# Designing a minibinder for a bacterial cold-shock protein

The target is a bacterial protein of the cold-shock DNA-binding family.

Target sequence: MWFTAVNDTRQKIRRAPASNKEYTVAQGTVKWFNAEKGFGFIAVDGGQDVFVHYTAIQMEGYKTLDQNQRVEFEIVQGQKGPQADAVRPLSS

Starting binder: SEEEKRRRIIEIIEKIIRAIGSMRNAINIIRRSLRELKEAIKEGSKEGREKAEEALEDIEIYLLQLKSLSKELKELIEELKEVINQ

Structure prediction before any mutation:
């Protein structure tokens, strides 16, 4: 896991484009996130796991998430199914 | 209390059911990606190679999810056994 002092090399796994602009706001807990590959999965409160790509994370610097981190996000429909967008840490 | 114990058991079972739902979704995506990979290989073009890479990426992503879900399921079953035996 790195600071953003180096170029982000995580272009190998691409973010699937959203197929529509409709979304659902949700909260959940990060199940796992692979910082080297730039993706992971979030356990949605009361729902199915959702894929998260690092480019959907709203933070400065090297975009990453920690296991068990509480987050809020939008669920959007992509070509590969639902995916998280606008992911940010939950306050408190 | 017996009511609190019963509530915990139901909650664990609901988590197991949701984990199985996520596994089913992951398997469906992998199956679709394998079909896409096969078609991309038959095409044999530059565009086919790009599609094959995308399909392999999806397979890798969801295999990692299945590995994580399998571990979670095992842990939930162990927790269920512990609560039932209290």

All structures and binding outcomes here are computed predictions, untested by experiment.

## Variant 1

Problem: How does Q65E, in the binder's second helix, compare with the starting design?

Solution: It ranks higher and becomes the incumbent, the design to beat. Binder Gln65 rests against target Phe41. Glu65 keeps that contact and adds a salt bridge to target Lys31 and a hydrogen bond to Trp32. These gains probably outweigh the nearby negative charge of target Asp49 and the loss of binder Ser22's hydrogen bonds to target Gln48.

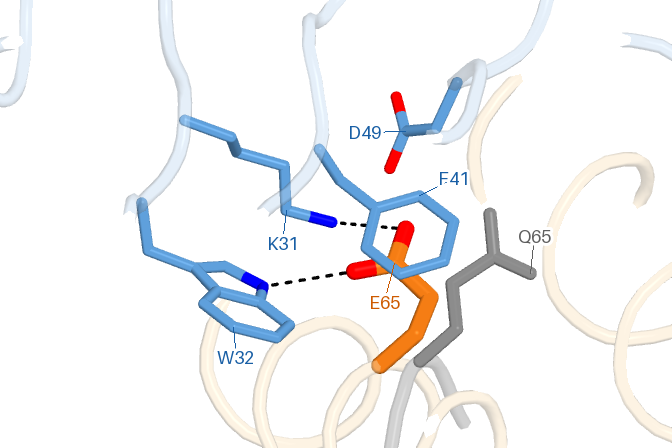
Q65E is shown with the old side chain gray, the new one orange, and target Lys31, Trp32, Phe41 and Asp49 blue. Only one of the repeated predictions is pictured each time, with dashes for its possible hydrogen bonds; the text goes by what most predictions agree on, which may be fewer bonds.

## Variant 2

Problem: What does S68W do?

Solution: The ranking is about level, so Ser68 stays. The binder's small serine only grazes target Lys31 and Trp32, whereas tryptophan lies against Trp32 and Gln67. However, binder Glu65 loses its salt bridge, which may cancel the benefit.

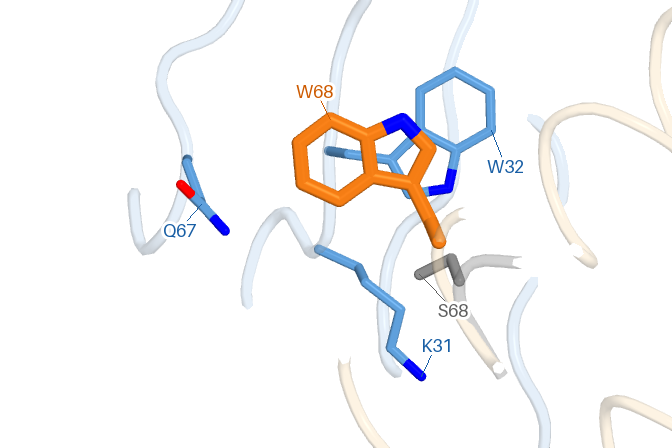
S68W appears with target Lys31, Trp32 and Gln67.

## Variant 3

Problem: How do R18S, E60M and I61T fare together?

Solution: The calculation strongly disfavors them, and they are dropped. Binder Ser18 hydrogen-bonds to the backbone of target Gly47, and Met60 reaches target Trp2. Thr61 meets target Phe39, Phe41 and Phe51, as isoleucine does. A smaller, polar side chain plausibly suits this aromatic patch poorly, though its effect is not isolated.

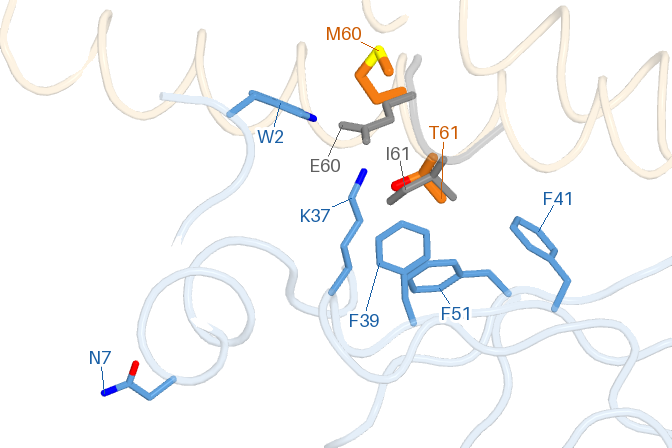
I61T and E60M are drawn with target Trp2, Phe39, Phe41 and Phe51.

## Variant 4

Problem: What follows from I29L, R49A and L56R?

Solution: The modelled interaction gets weaker, and the incumbent stands. Binder position 29 brushes target Lys80 before and after, while binder positions 49 and 56 have no lasting partner. The binder shifts on the target, but these contacts do not explain why.

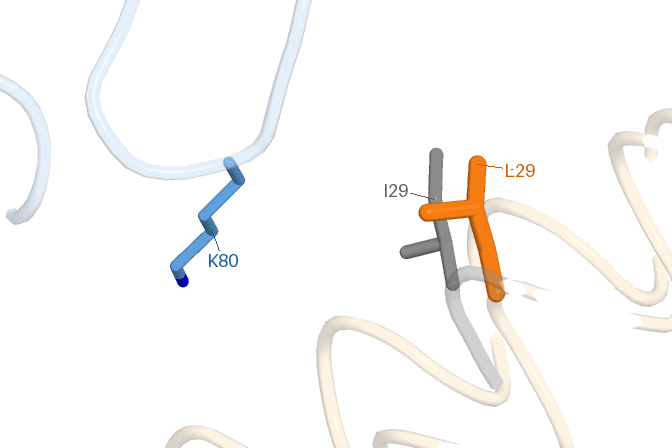
I29L is shown with target Lys80.

## Variant 5

Problem: Does R49K alter the prediction?

Solution: Hardly at all, so it is not kept. Neither side chain at binder position 49 steadily engages the target, and the positive charge is conserved.

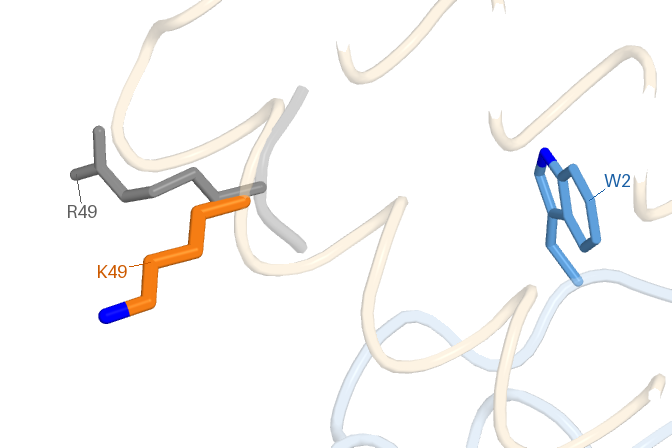
R49K is pictured with target Trp2.

## Variant 6

Problem: Where does a variant with E57D, D58Q and E72V rank?

Solution: It ranks far lower and is discarded. Binder Asp57 makes fuller contact with target Ile13, but Gln58 gives up the salt bridge to target Lys80, and Val72 the one to target Lys31. Binder Ser22 also loses its hold on target Asp49. Removing acidic partners of both lysines is a plausible cause.

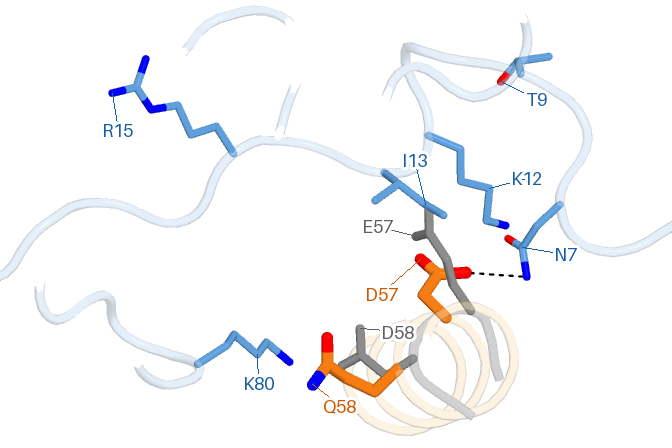
E57D and D58Q appear with target residues including Ile13 and Lys80.

## Variant 7

Problem: What is predicted for L56F, I61M and L69F?

Solution: They are predicted to impair binding severely, and none is retained. In the incumbent, Ile61 sits on the target's phenylalanine patch, Leu69 skims target Lys31 and Asp49, and Leu56 has no stable contact. The new shapes may fit badly, but the model cannot place this variant reliably, so its contacts are unknown.

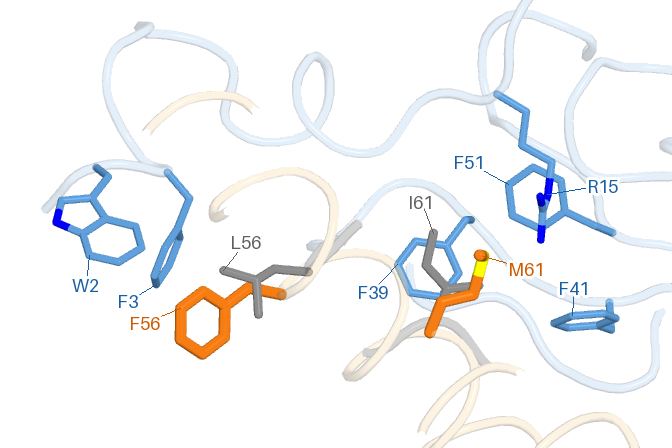
I61M and L56F are shown with target Trp2, Phe39, Phe41 and Phe51.

## Variant 8

Problem: How does the pair I29V and L64V perform?

Solution: It is favored by the calculation, and both substitutions are carried forward. Binder Leu64 touches target Trp32 and Phe39, whereas Val64 touches only Trp32. Binder position 29 still grazes target Lys80, and binder Arg32 gains a hydrogen bond to the backbone of target Gln79. Smaller side chains may let the helices settle better, but neither can be credited alone.

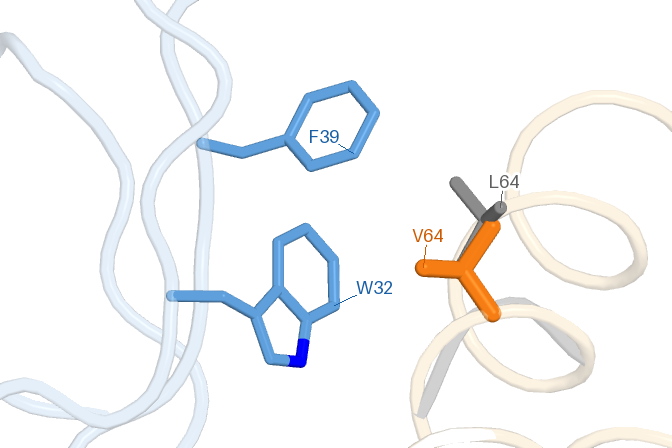
L64V is drawn with target Trp32 and Phe39.

## Variant 9

Problem: What happens with R18Y, Y62F and E65T?

Solution: By the model, this variant is far less likely to bind, and it is set aside. The incumbent's Arg18 lies along target Gly46 and Gly47, its Tyr62 meets target Phe41, and its Glu65 bonds to target Lys31 and Trp32. Threonine cannot supply Glu65's salt bridge, which may matter, but the predicted placement is too uncertain to interpret.

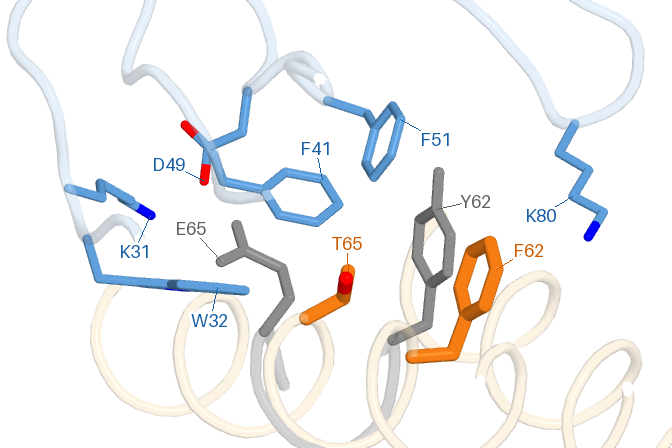
E65T and Y62F appear with target Lys31, Trp32, Phe41 and Lys80.

## Variant 10

Problem: What is the effect of E57K with D58S?

Solution: The pair ranks lower and is not adopted. Binder position 57 has no consistent partner in either design. Ser58 still touches target Lys80 but lacks aspartate's salt bridge. As in variant 6, removing negative charge near this lysine may contribute.

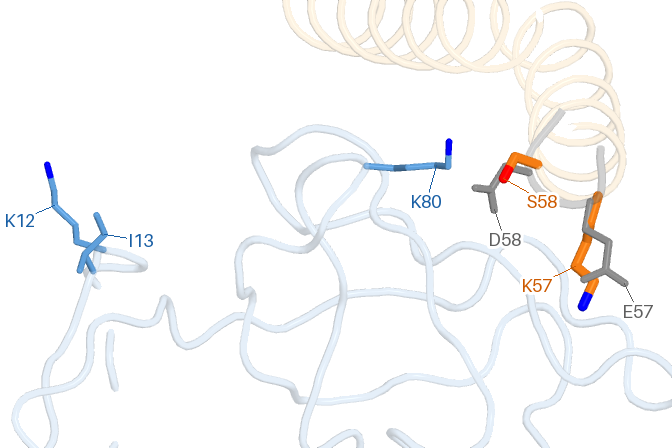
D58S and E57K are shown with target Lys12, Ile13 and Lys80.

## Variant 11

Problem: How do S22N, R32S and S68H compare with the incumbent?

Solution: Predicted binding is about the same, so the incumbent remains. Binder Asn22 keeps serine's hydrogen bond to the backbone of target Asp49 and adds one to its side chain, while His68 leans on target Trp32. Meanwhile, Ser32 drops the bond to target Gln79, and binder Arg18 leaves target Gly46 and Gly47. Gains and losses may balance.

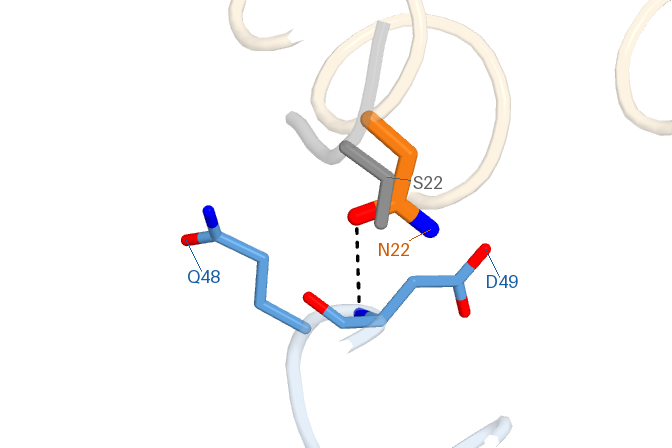
S22N is pictured with target Gln48 and Asp49.

## Variant 12

Problem: What does the model make of E60K and I61F?

Solution: The modelled interaction gets much weaker, and both are rejected. Binder Glu60 pairs with target Lys37 in the incumbent, so lysine could bring repulsion. Phenylalanine in place of binder Ile61 could crowd the target's aromatic patch. No dependable structure emerges to check either idea.

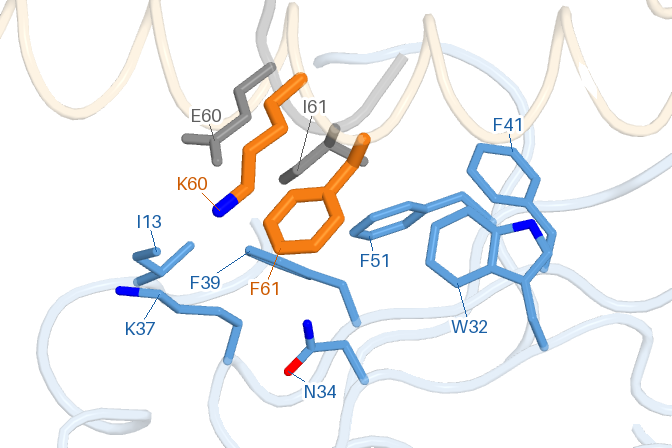
I61F and E60K are drawn with target Lys37, Phe39, Phe41 and Phe51.

## Variant 13

Problem: What results from combining G21A, R32S and S68W?

Solution: The combination is predicted to improve binding and becomes the incumbent. Binder Ala21 rests on target Gln48, which glycine scarcely reaches, and Trp68 covers target Lys31 and Trp32. Ser32 loses the hydrogen bond to target Gln79. Fuller packing may explain the gain, but S68W alone is neutral in variant 2, so the credit belongs to the set.

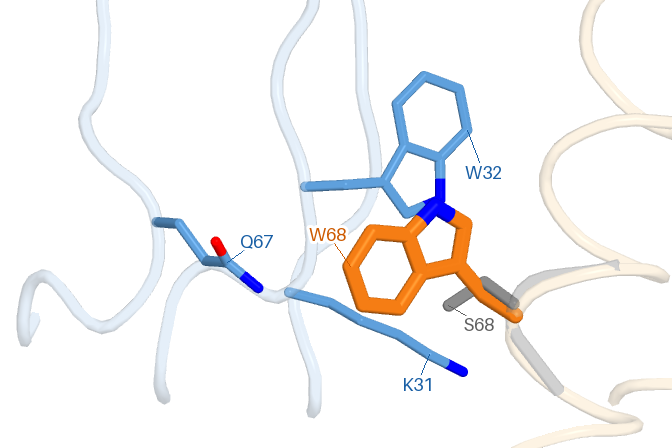
S68W is shown with target Lys31, Trp32 and Gln67.

## Variant 14

Problem: How does Y62I fare?

Solution: It is heavily disfavored by the calculation, so Tyr62 stays. Both binder side chains contact target Phe41, but only tyrosine hydrogen-bonds to the backbone of target Lys80. This lone substitution suggests that hydrophobicity is not enough here: the ring, its hydroxyl or both seem to matter.

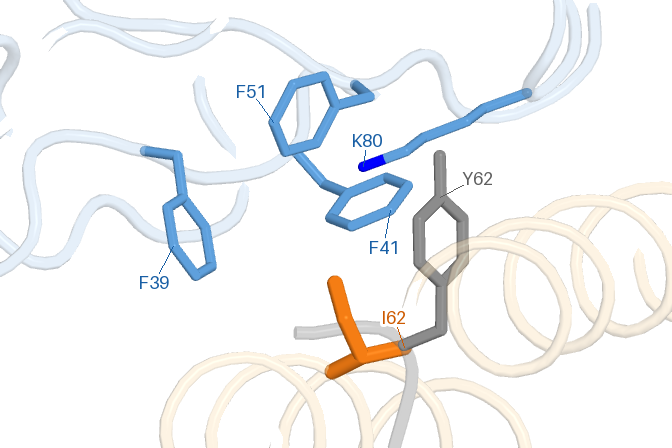
Y62I appears with target Phe39, Phe41, Phe51 and Lys80.

## Variant 15

Problem: Where does W68Y rank?

Solution: It roughly ties, and Trp68 is retained. Binder Tyr68 lies against target Lys31 and Trp32 as tryptophan does, suggesting that either ring can serve. A new salt bridge from binder Asp58 to target Arg14 brings no evident net gain.

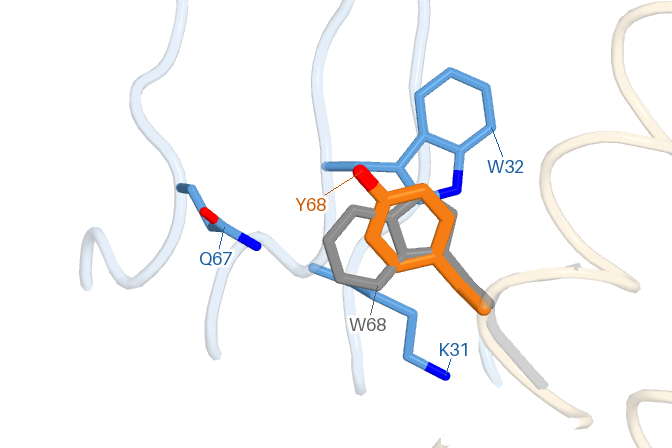
W68Y is drawn with target Lys31, Trp32 and Gln67.

## Variant 16

Problem: What does E60V do to predicted binding?

Solution: It makes little difference and is not kept. Binder Glu60 has no persistent contact in this incumbent, and neither does valine. Its earlier salt bridge to target Lys37 therefore looks dispensable.

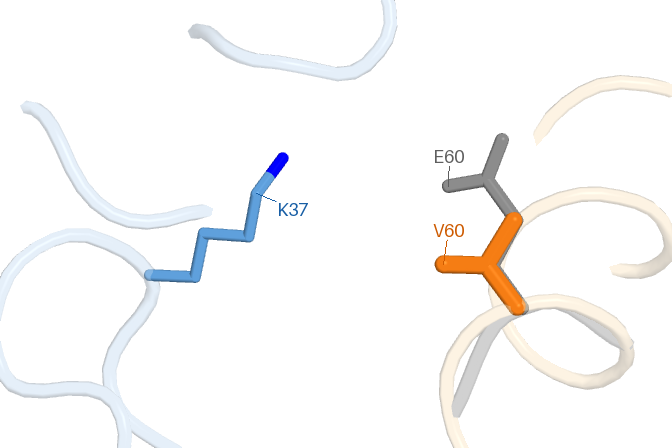
E60V is shown with target Lys37.

## Variant 17

Problem: What follows from E36K, in the binder's first helix?

Solution: The modelled interaction is essentially unchanged, and Glu36 remains. Reversing the charge removes a salt bridge to target Lys80, and the binder's new lysine finds no regular partner. A salt bridge seen in a model evidently need not contribute much.

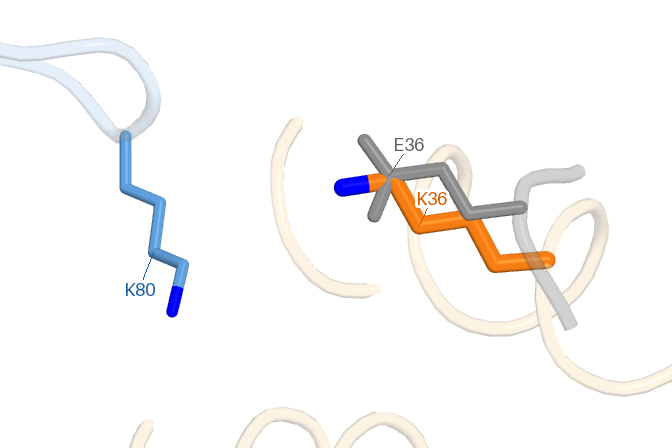
E36K is pictured with target Lys80.

## Variant 18

Problem: How do R18K and E65Y perform together?

Solution: They are predicted to impair binding and are dropped. Binder Lys18 trades arginine's packing for a hydrogen bond to the backbone of target Gly47. Binder Tyr65 contacts target Trp32 and Phe41 and hydrogen-bonds to Asp49, but loses glutamate's bonds to Lys31 and Trp32. Given variant 1, that loss is a likely contributor, although binder Ser22 also loses its hydrogen bond to the target.

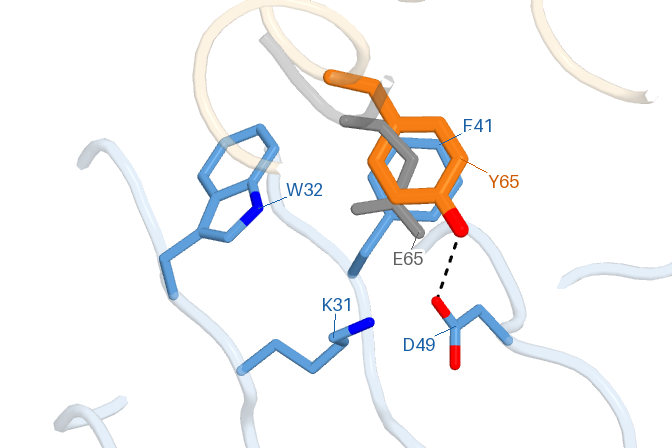
E65Y appears with target Lys31, Trp32, Phe41 and Asp49.

## What the target wants

The best design is variant 13, which carries G21A, I29V, R32S, L64V, Q65E and S68W. It ranks far above the start, and its interface is predicted with confidence.

Final binder: SEEEKRRRIIEIIEKIIRAIASMRNAINVIRSSLRELKEAIKEGSKEGREKAEEALEDIEIYLVELKWLSKELKELIEELKEVINQ

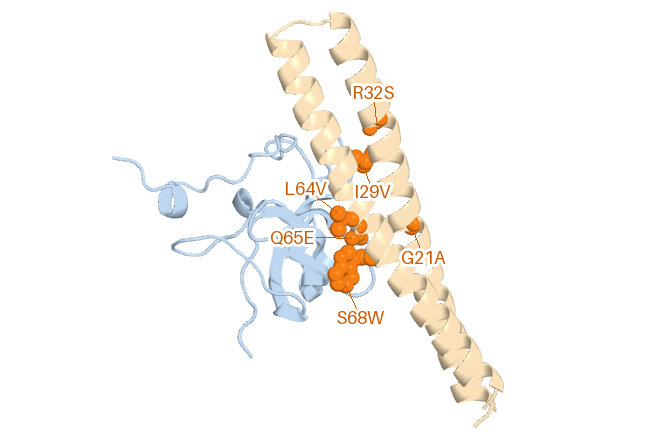
The final complex shows the target in pale blue and the binder in pale orange, with side chains that differ from the start as orange spheres.

The predictions favor a second helix that covers the target's exposed aromatic rings. Binder Ile61 meets target Phe39 and Phe51, Tyr62 meets target Phe41 while bonding to the Lys80 backbone, and a compact Val64 meets target Trp32. Tryptophan and tyrosine do about equally well at binder position 68.

Beside this patch, the clearest preference is for glutamate at binder position 65, engaging target Lys31 and Trp32. Acids at binder positions 58 and 72 also look worth keeping, though that evidence comes from combined substitutions. On the first helix, small Ala21 and Ser22 fit against the target loop at Gln48 and Asp49.

The calculation argues against swapping binder Tyr62 for isoleucine and, less directly, against replacing Ile61 or Glu65. Every variant altering Ile61 ranks far lower, although each carries other substitutions. Binder positions 36, 49 and 60 tolerate the single substitutions tried, so the modelled interface appears to depend mainly on well-fitted hydrophobic side chains with well-placed polar bonds alongside.